Edits to a minibinder against thymidine kinase

The target was thymidine kinase, an enzyme that phosphorylates thymidine. Its site comprised an N-terminal strand, an adjacent helical face and nearby loops.

Target sequence: MCEVFLYFYRHKRKITLTHFVMITIVTGEKDSGKSSYLQNWYTKSPEGCGILSQKVIRNDLVAGYDMLLLPSLVRVPLCRTSNYLNDLQTLDTTTQGRFTFSASTFQEAISQTMPLLLCADTFWLDEIGQLELNNQGYAPLLHFAMMQCCDLRLGVRLSLMPDIIECFDLHACQIIKLS

Starting binder, 94 residues: MKEIAVVDVDIDGKKHEVRVYEDRVIIYLSDGTVRGYPKSLAPQGFYYMLAIIFSAIDNGLPVSVRITYDPDVPNPDLDLFIEYLKEAKERLKQ

Modelled complex:
């Protein structure tokens, strides 16, 4: 039998400004173009790692969303409407509103992204919301990124932004509000 | 059901536990919450516990983690859990 013991204690104190980390929150109402803004930004400055969100359109309707893993650009189906459930690779799904989500999708995204954060200078995360407020979904990635002293480029829905800022201590952020 | 590892987590004096079996992972939180994960979803359970630990660290709470395991029994999910905790420890020194 082996034993590993780790003790963690983080003092909150004034930080010297010799290495300033830039936190940018892109926010707006539903369908305001937050994900397009972040994807265009990444295309022009393809640095670091993370997860962006891409809308899936079929027959002129939103059929669901994919994760776009950065920098690999691998797309992972996150959710679909009932007509397109065959796009999902797993049977362990949960339904939220009109979308059915792959229960293992966050596991896969975290497994592929967490190692990249060890060396990242920039972290991209779209669709931060209620799950993360409950320490679910992407929460371990965002917490770990906060420990890495890397730039953060985040997508947050306007209605949730105050709660997300408080929960993750993002008060020193730059806000890009889309209309 | 053979127990192959135990993770003891103390967050500000409140005890949490992850019990690792050959076929599942079970999480016990200090508030009485119990969540079971079959082997195929074991990483999801470990990431859930990581989120709780990291949130506590970010909020300035003292956290201790003790992991007791058999090194002759391969457990890649546990190995990654330990790796991420060690990396978080290194980052706090900076």
């Amino acid at each position: 039998m082996c034993e590993v013991f780790l003790y963690f204690y983080r003092h909150k104190r004034k930080i010297t400004l010799t290495h300033f980390v830039m936190i940018t929150i892109v926010t707006g109402e539903k369908d305001s173009g937050k994900s397009s803004y972040l994807q265009n930004w990444y295309t022009k400055s393809p640095e670091g790692c993370g997860i962006l969100s891409q809308k899936v359109i079929r027959n002129d309707l939103v059929a669901g969303y994919d994760m776009l893993l950065l920098p690999s650009l691998v797309r992972v189906p996150l959710c679909r409407t009932s007509n397109y459930l065959n796009d999902l690779q797993t049977l362990d799904t949960t339904t939220q509103g009109r979308f059915t989500f792959s229960a293992s999708t966050f596991q896969e995204a975290i497994s592929q992204t967490m190692p990249l954060l060890l060396c990242a200078d920039t972290f991209w995360l779209d669709e931060i919301g209620q799950l993360e407020l409950n320490n679910q979904g992407y929460a371990p990635l965002l917490h770990f990124a906060m420990m890495q002293c890397c730039d953060l480029r985040l997508g947050v829905r306007l209605s949730l932004m105050p709660d997300i800022i408080e929960c993750f201590d993002l008060h020193a952020c730059q806000i890009i509000k889309l209309s | 059901m053979k127990e192959i590892a135990v993770v003891d987590v103390d967050i500000d004096g409140k005890k949490h536990e992850v019990r690792v079996y050959e076929d599942r992972v079970i999480i016990y939180l200090s508030d009485g919450t119990v969540r079971g994960y079959p082997k195929s979803l074991a990483p999801q359970g470990f990431y859930y516990m990581l989120a709780i630990i990291f949130s506590a660290i970010d909020n300035g709470l003292p956290v201790s983690v003790r992991i007791t395991y058999d090194p002759d029994v391969p457990n890649p999910d546990l190995d990654l859990f330990i790796e991420y905790l060690k990396e978080a420890k290194e980052r706090l020194k900076q």

The binder's fifth strand paired with the target's strand from Cys2 to Phe8, while its two helices lay against the surrounding surface. All structures and binding outcomes were computed, with no affinity measurements behind them. Each design was made from the incumbent, the best design up to that point, and compared with it.

1. With glutamate in place of Pro62 and threonine in place of Ser64, the design ranked about level with the starting binder, which remained the incumbent. Glu62, in a loop, kept proline's packing on target Tyr7 and Tyr9 and added a hydrogen bond to Tyr7. Thr64, on the pairing strand, reached target Tyr7 as well as Phe5. These additions brought no net gain.

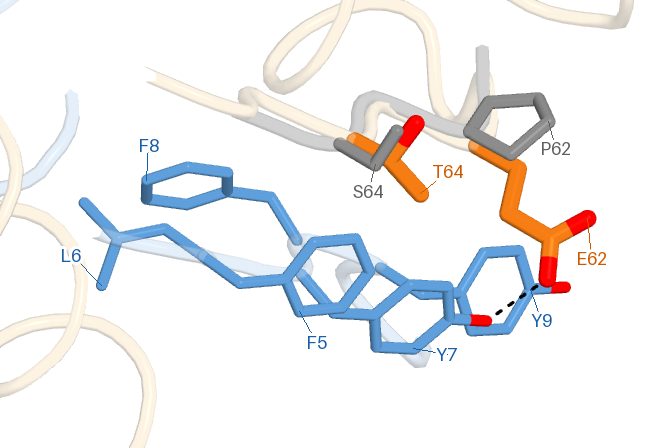
Glu62 and Thr64 near target Phe5, Tyr7 and Tyr9, with old side chains gray, new ones orange and target residues blue. The close-ups each come from a single predicted structure, whose polar contacts are dashed; the text goes by what most predictions agree on, which may be fewer bonds.

2. Lysine in place of both Ser55 and Tyr69 ranked worse. Ser55, in the first helix, had touched target His143, and Tyr69 had paired with and packed against target Cys2. No reliable pose emerged to show which lysine was responsible.

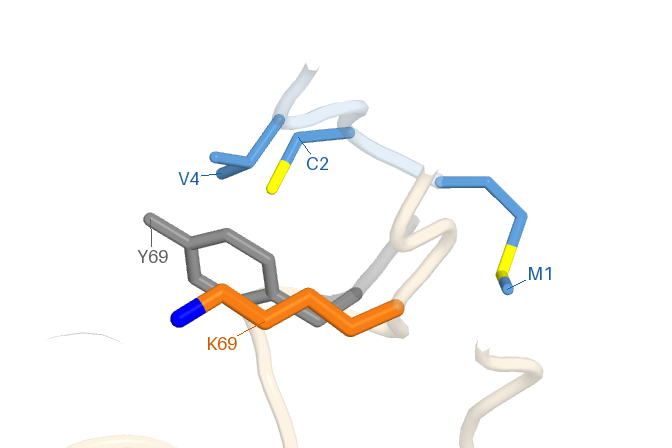
Lysine in place of Tyr69, near target Met1, Cys2 and Val4.

3. Glutamate in place of Gln44, with methionine in place of Asp58, was expected to enhance affinity, and both first-helix edits entered the incumbent. Position 44 exchanged a hydrogen bond to the target's Ala103 backbone for packing on Gln107. Position 58 lost a salt bridge with target Arg10 and a hydrogen bond to His143, but methionine packed on Arg10 and Met147 and hydrogen-bonded to Arg10 through the backbone. A flexible, nonpolar side chain may have suited this patch, although neither edit was tested alone.

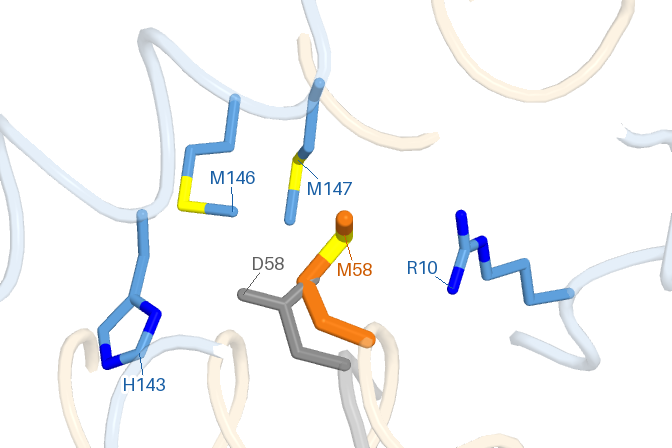
Methionine in place of Asp58, near target Arg10, His143, Met146 and Met147.

4. Phenylalanine in place of Pro62 and threonine in place of Val63 made the design far less likely to bind, by the model, and left its pose uncertain. Val63 had paired with target Phe8 and packed against it. A hydroxyl beside that ring, or added bulk near target Tyr7 and Tyr9, could have been the cause.

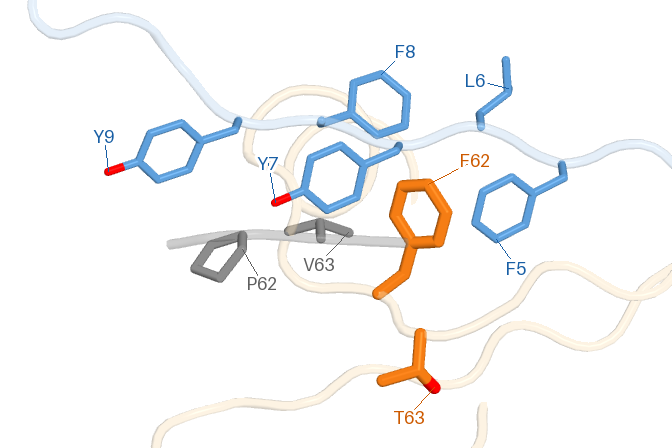
Phe62 and Thr63 overlaid on the earlier pose, near target Tyr7, Phe8 and Tyr9.

5. The design with valine in place of Leu50 and threonine in place of Lys89 ranked far lower. Leu50, in the first helix, had only grazed target Pro140. Lys89, in the second, had hydrogen-bonded to the target's Tyr7 backbone and packed on Phe8. Both replacements were shorter and β-branched, which helices tend to disfavor, but no dependable pose was available to check this.

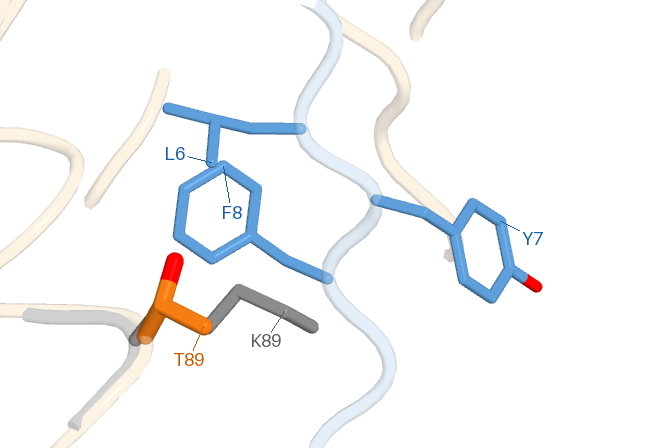
Threonine in place of Lys89, overlaid on the earlier pose near target Leu6, Tyr7 and Phe8.

6. Glutamate in place of Ser64, together with methionine in place of Leu80, was predicted to be very harmful. Ser64 had rested on target Phe5, whereas Leu80, in the second helix, had made no lasting target contact. The complex could not be placed with confidence, so a charge beside Phe5 and a disturbed binder fold both remained possible explanations.

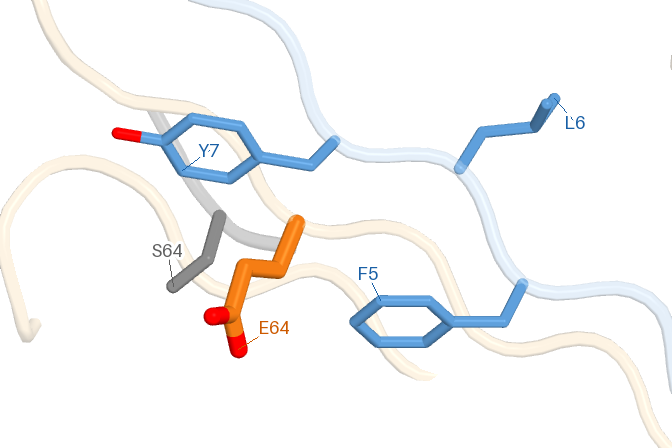
Glutamate in place of Ser64, near target Phe5, Leu6 and Tyr7.

7. Glutamine in place of Arg66 was expected to reduce affinity. From the pairing strand, arginine had formed a salt bridge with target Glu3 and packed on Glu3 and Phe5. Glutamine offered only a hydrogen bond to Glu3, suggesting that arginine's charge, its length or both mattered.

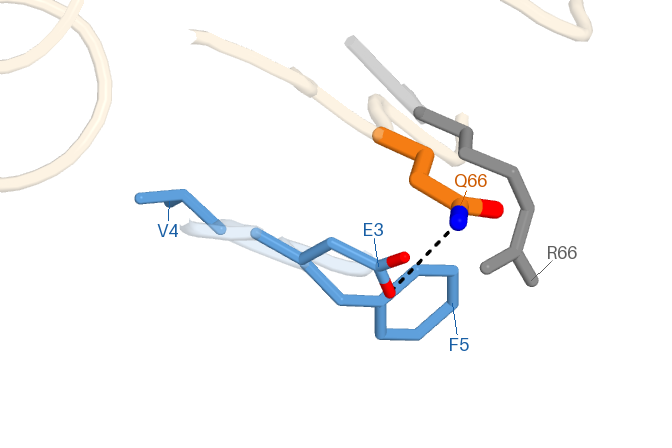
Glutamine in place of Arg66, near target Glu3 and Phe5.

8. With glutamate in place of Ile82, in the second helix, the design ranked lower. Both side chains packed on target Val4, but a carboxylate probably paid for shedding water against that nonpolar residue. Elsewhere, binder Tyr47 gained contact with target Met114, and binder Ile52 lost target Asn135.

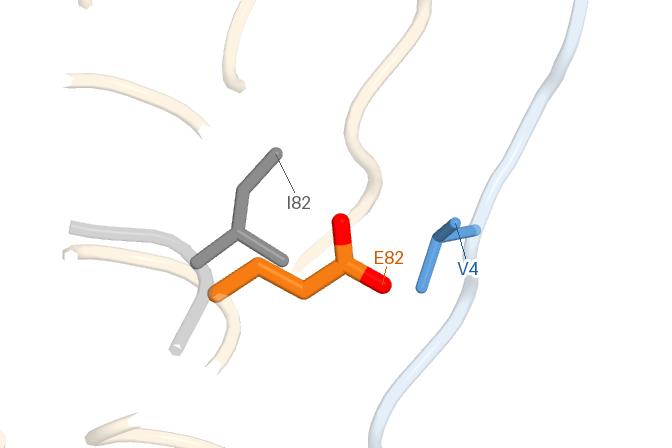
Glutamate in place of Ile82, beside target Val4.

9. Serine in place of Ala51 and lysine in place of Leu92 ranked worse. Ala51, in the first helix, had nestled against target Asn135, Ala139 and Pro140; serine kept Pro140 and hydrogen-bonded to Asn135 and His143. Lys92 packed on target Arg10 as leucine had, but brought like charges together, and binder Met58 lost its packing there. Repulsion or lost packing may have outweighed the new bonds.

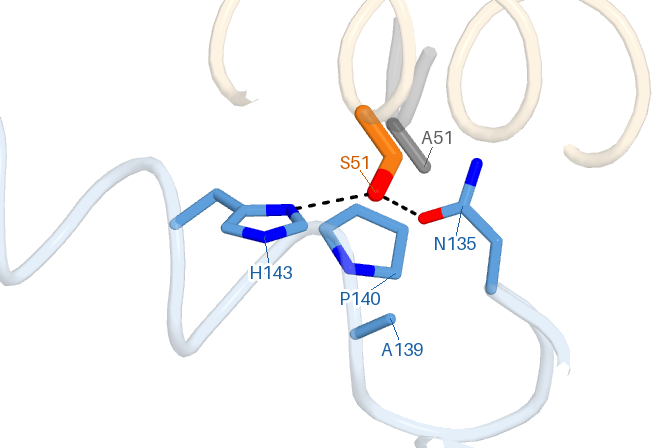
Serine in place of Ala51, near target Asn135, Ala139, Pro140 and His143.

10. Proline in place of Ala51 was expected to reduce affinity sharply, and no trustworthy pose was found. Lacking a backbone amide hydrogen, proline probably distorted the helix where alanine had fitted closely against target Asn135, Ala139 and Pro140.

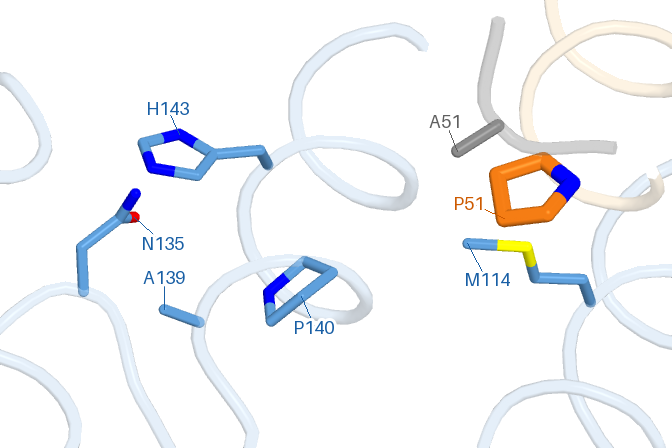
Proline in place of Ala51, near target Asn135, Ala139 and Pro140.

11. Glutamine in place of Glu87 was predicted to be harmful. This second-helix position kept its packing on target Leu118 but lost Phe144, while binder Pro43 and Ile52 lost target Gln107 and Asn135, respectively. Glutamate had made no salt bridge to the target, so the contacts did not explain why its charge should matter.

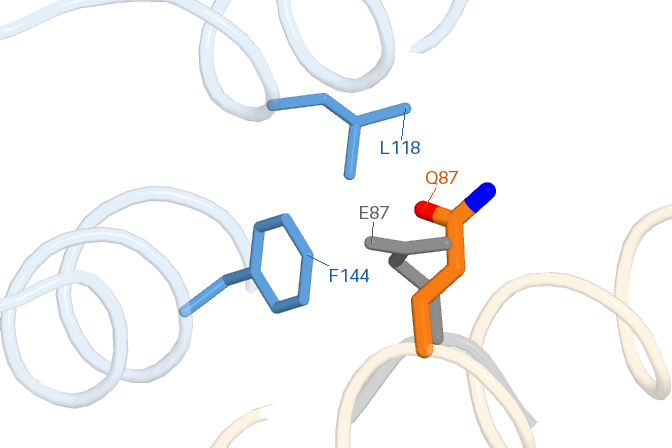
Glutamine in place of Glu87, near target Leu118 and Phe144.

12. Aspartate in place of Pro62 was predicted to be harmless but no help, and was not kept. It packed on target Tyr9 but no longer on Tyr7. Binder Ser64 picked up target Tyr7 and binder Leu41 reached target Ser104, while binder Met58 lost target Arg10, so gains and losses may have cancelled.

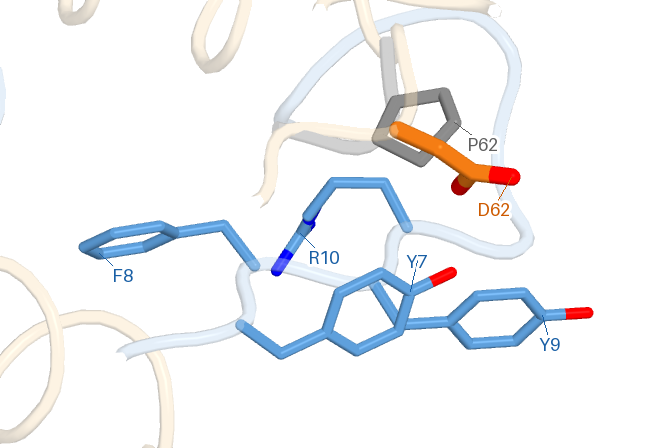
Aspartate in place of Pro62, near target Tyr7, Tyr9 and Arg10.

13. Glutamate in place of Pro62 ranked far higher and was carried into the incumbent. It preserved packing on target Tyr7 and Tyr9 and added a hydrogen bond to Tyr7, while binder Leu41 gained target Ser104. One methylene longer than aspartate, it apparently had the reach to engage both tyrosines. Design 1 had made the same bond without benefit, but it carried Thr64 and lacked Glu44 and Met58, so the gain may have depended on context.

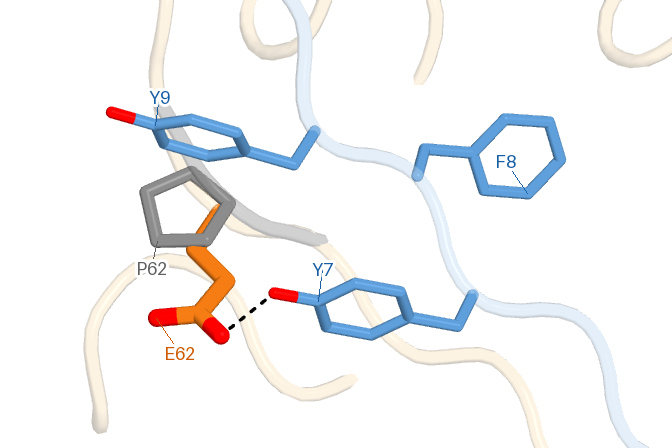
Glutamate in place of Pro62, near target Tyr7, Phe8 and Tyr9.

14. With glutamine in place of Leu41 and lysine in place of Pro43, the design ranked much worse. Position 41, in a loop, traded packing on target Ala103 and Ser104 for a hydrogen bond to target Asp92. Position 43, in the first helix, left target Gln107 for a salt bridge with Glu108. Backbone hydrogen bonds from binder Ser40 and Glu44 to Gln107 disappeared, and the new polar contacts, including another between Glu44 and Gln107, apparently did not compensate.

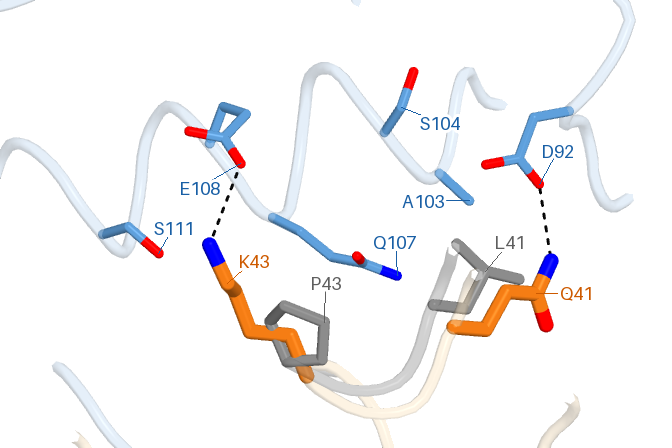
Gln41 and Lys43 near target Asp92, Ala103, Ser104, Gln107 and Glu108.

15. By the model, arginine in place of Thr68 made binding less likely. This strand position shifted its packing from target Met1 to Glu3, forming no salt bridge despite the opposite charges. Binder Leu92 lost target Arg10 and binder Tyr47 gained target Met114, leaving the cause unclear.

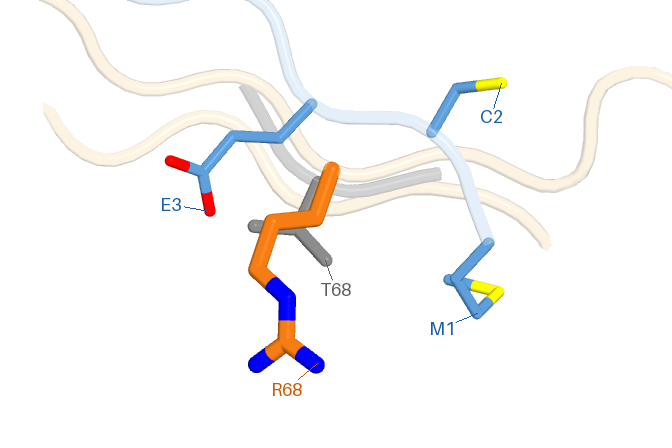
Arginine in place of Thr68, near target Met1 and Glu3.

16. Lysine in place of Pro43, with asparagine in place of Lys89, ranked lower. Asn89 retained the contacts with the target's Tyr7 backbone and Phe8, and added Leu6. Lys43 kept target Gln107 and formed a salt bridge with Glu108. However, binder Ser40 and Leu41 lost their hold on target Gln107, Ala103 and Ser104, a plausible source of the decline.

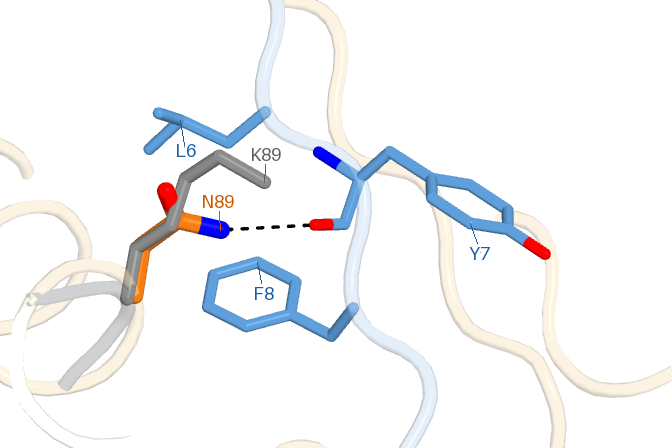
Asparagine in place of Lys89, near target Leu6, Tyr7 and Phe8.

17. Lysine in place of both Pro43 and Glu87 was expected to reduce affinity greatly. Lys43 made no persistent target contact, and Lys87 left target Leu118 and Phe144 for Gln148, packing on it and hydrogen-bonding to its backbone. Binder Ser40 and Leu41 again detached, while binder Tyr47 and Leu50 found new contacts, suggesting a shifted pose.

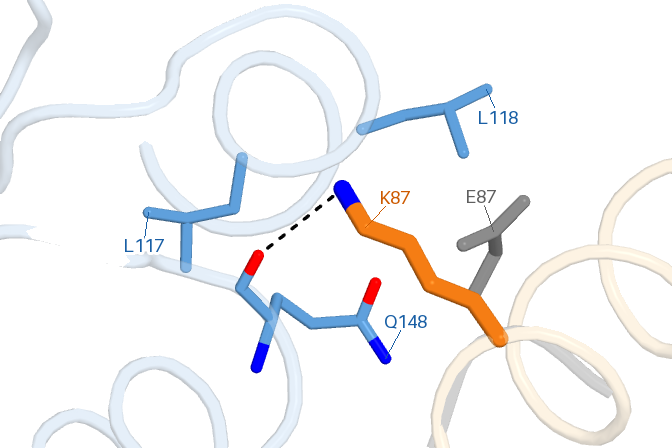
Lysine in place of Glu87, near target Leu118 and Gln148, with the old binder overlaid on the new pose.

18. Lysine in place of Pro43 and methionine in place of Tyr48 ranked far worse. Lys43 packed on target Gln107, as proline had. Tyr48, in the first helix, had covered target Asn135 and Gln136, whereas methionine only brushed Asn135. Losing the ring's broad surface was a plausible cost, but every design with Lys43 had ranked lower, so the edits could not be separated.

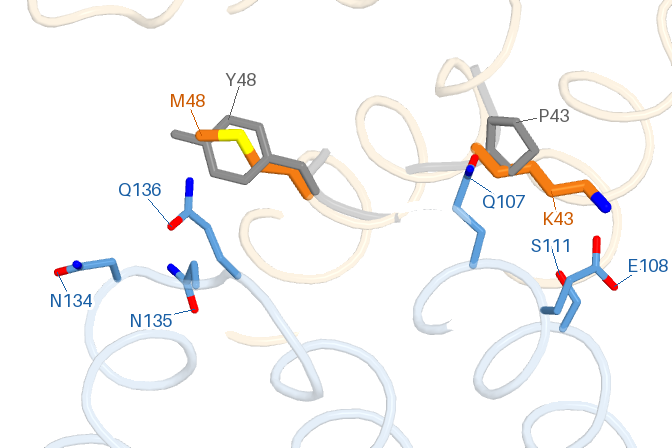
Lys43 and Met48 near target Gln107, Asn135 and Gln136.

Design 13 was the best overall. It carried Glu44, Met58 and Glu62, had a confidently predicted interface and ranked far higher than the starting binder.

Final binder: MKEIAVVDVDIDGKKHEVRVYEDRVIIYLSDGTVRGYPKSLAPEGFYYMLAIIFSAIMNGLEVSVRITYDPDVPNPDLDLFIEYLKEAKERLKQ

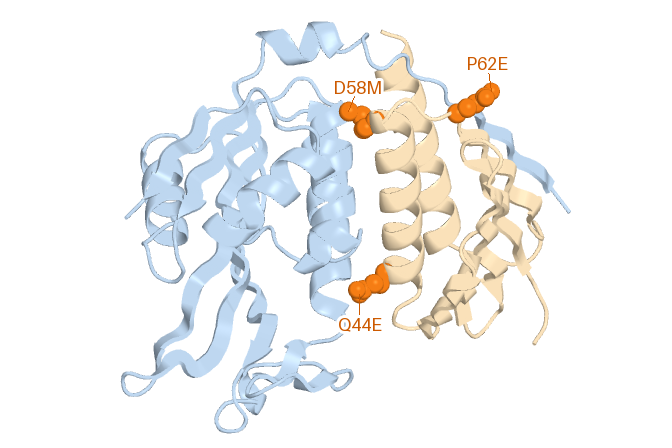
The final complex, with the target pale blue, the binder pale orange and changed side chains as orange spheres.

For this target, the predictions favored a binder strand pairing through positions 63, 65, 67 and 69 with target Phe8, Leu6, Val4 and Cys2. Around it, they favored glutamate at 62 to reach the target's tyrosines, arginine at 66 opposite target Glu3, threonine over arginine at 68, and a nonpolar residue at 82 against target Val4. On the helical face, they favored a small, helix-compatible alanine at 51 and glutamate at 87, with Glu44 and Met58 supported only as a pair. Binder Tyr47 and Phe54 supplied aromatic packing but were never varied.

The predictions weighed against proline at 51 and charge at 82. Less certainly, because the edits came in pairs, they discouraged lysine beside target Arg10 and replacing binder Leu41, Pro43, Tyr48 or Val63. New hydrogen bonds and salt bridges were not enough when existing packing was lost.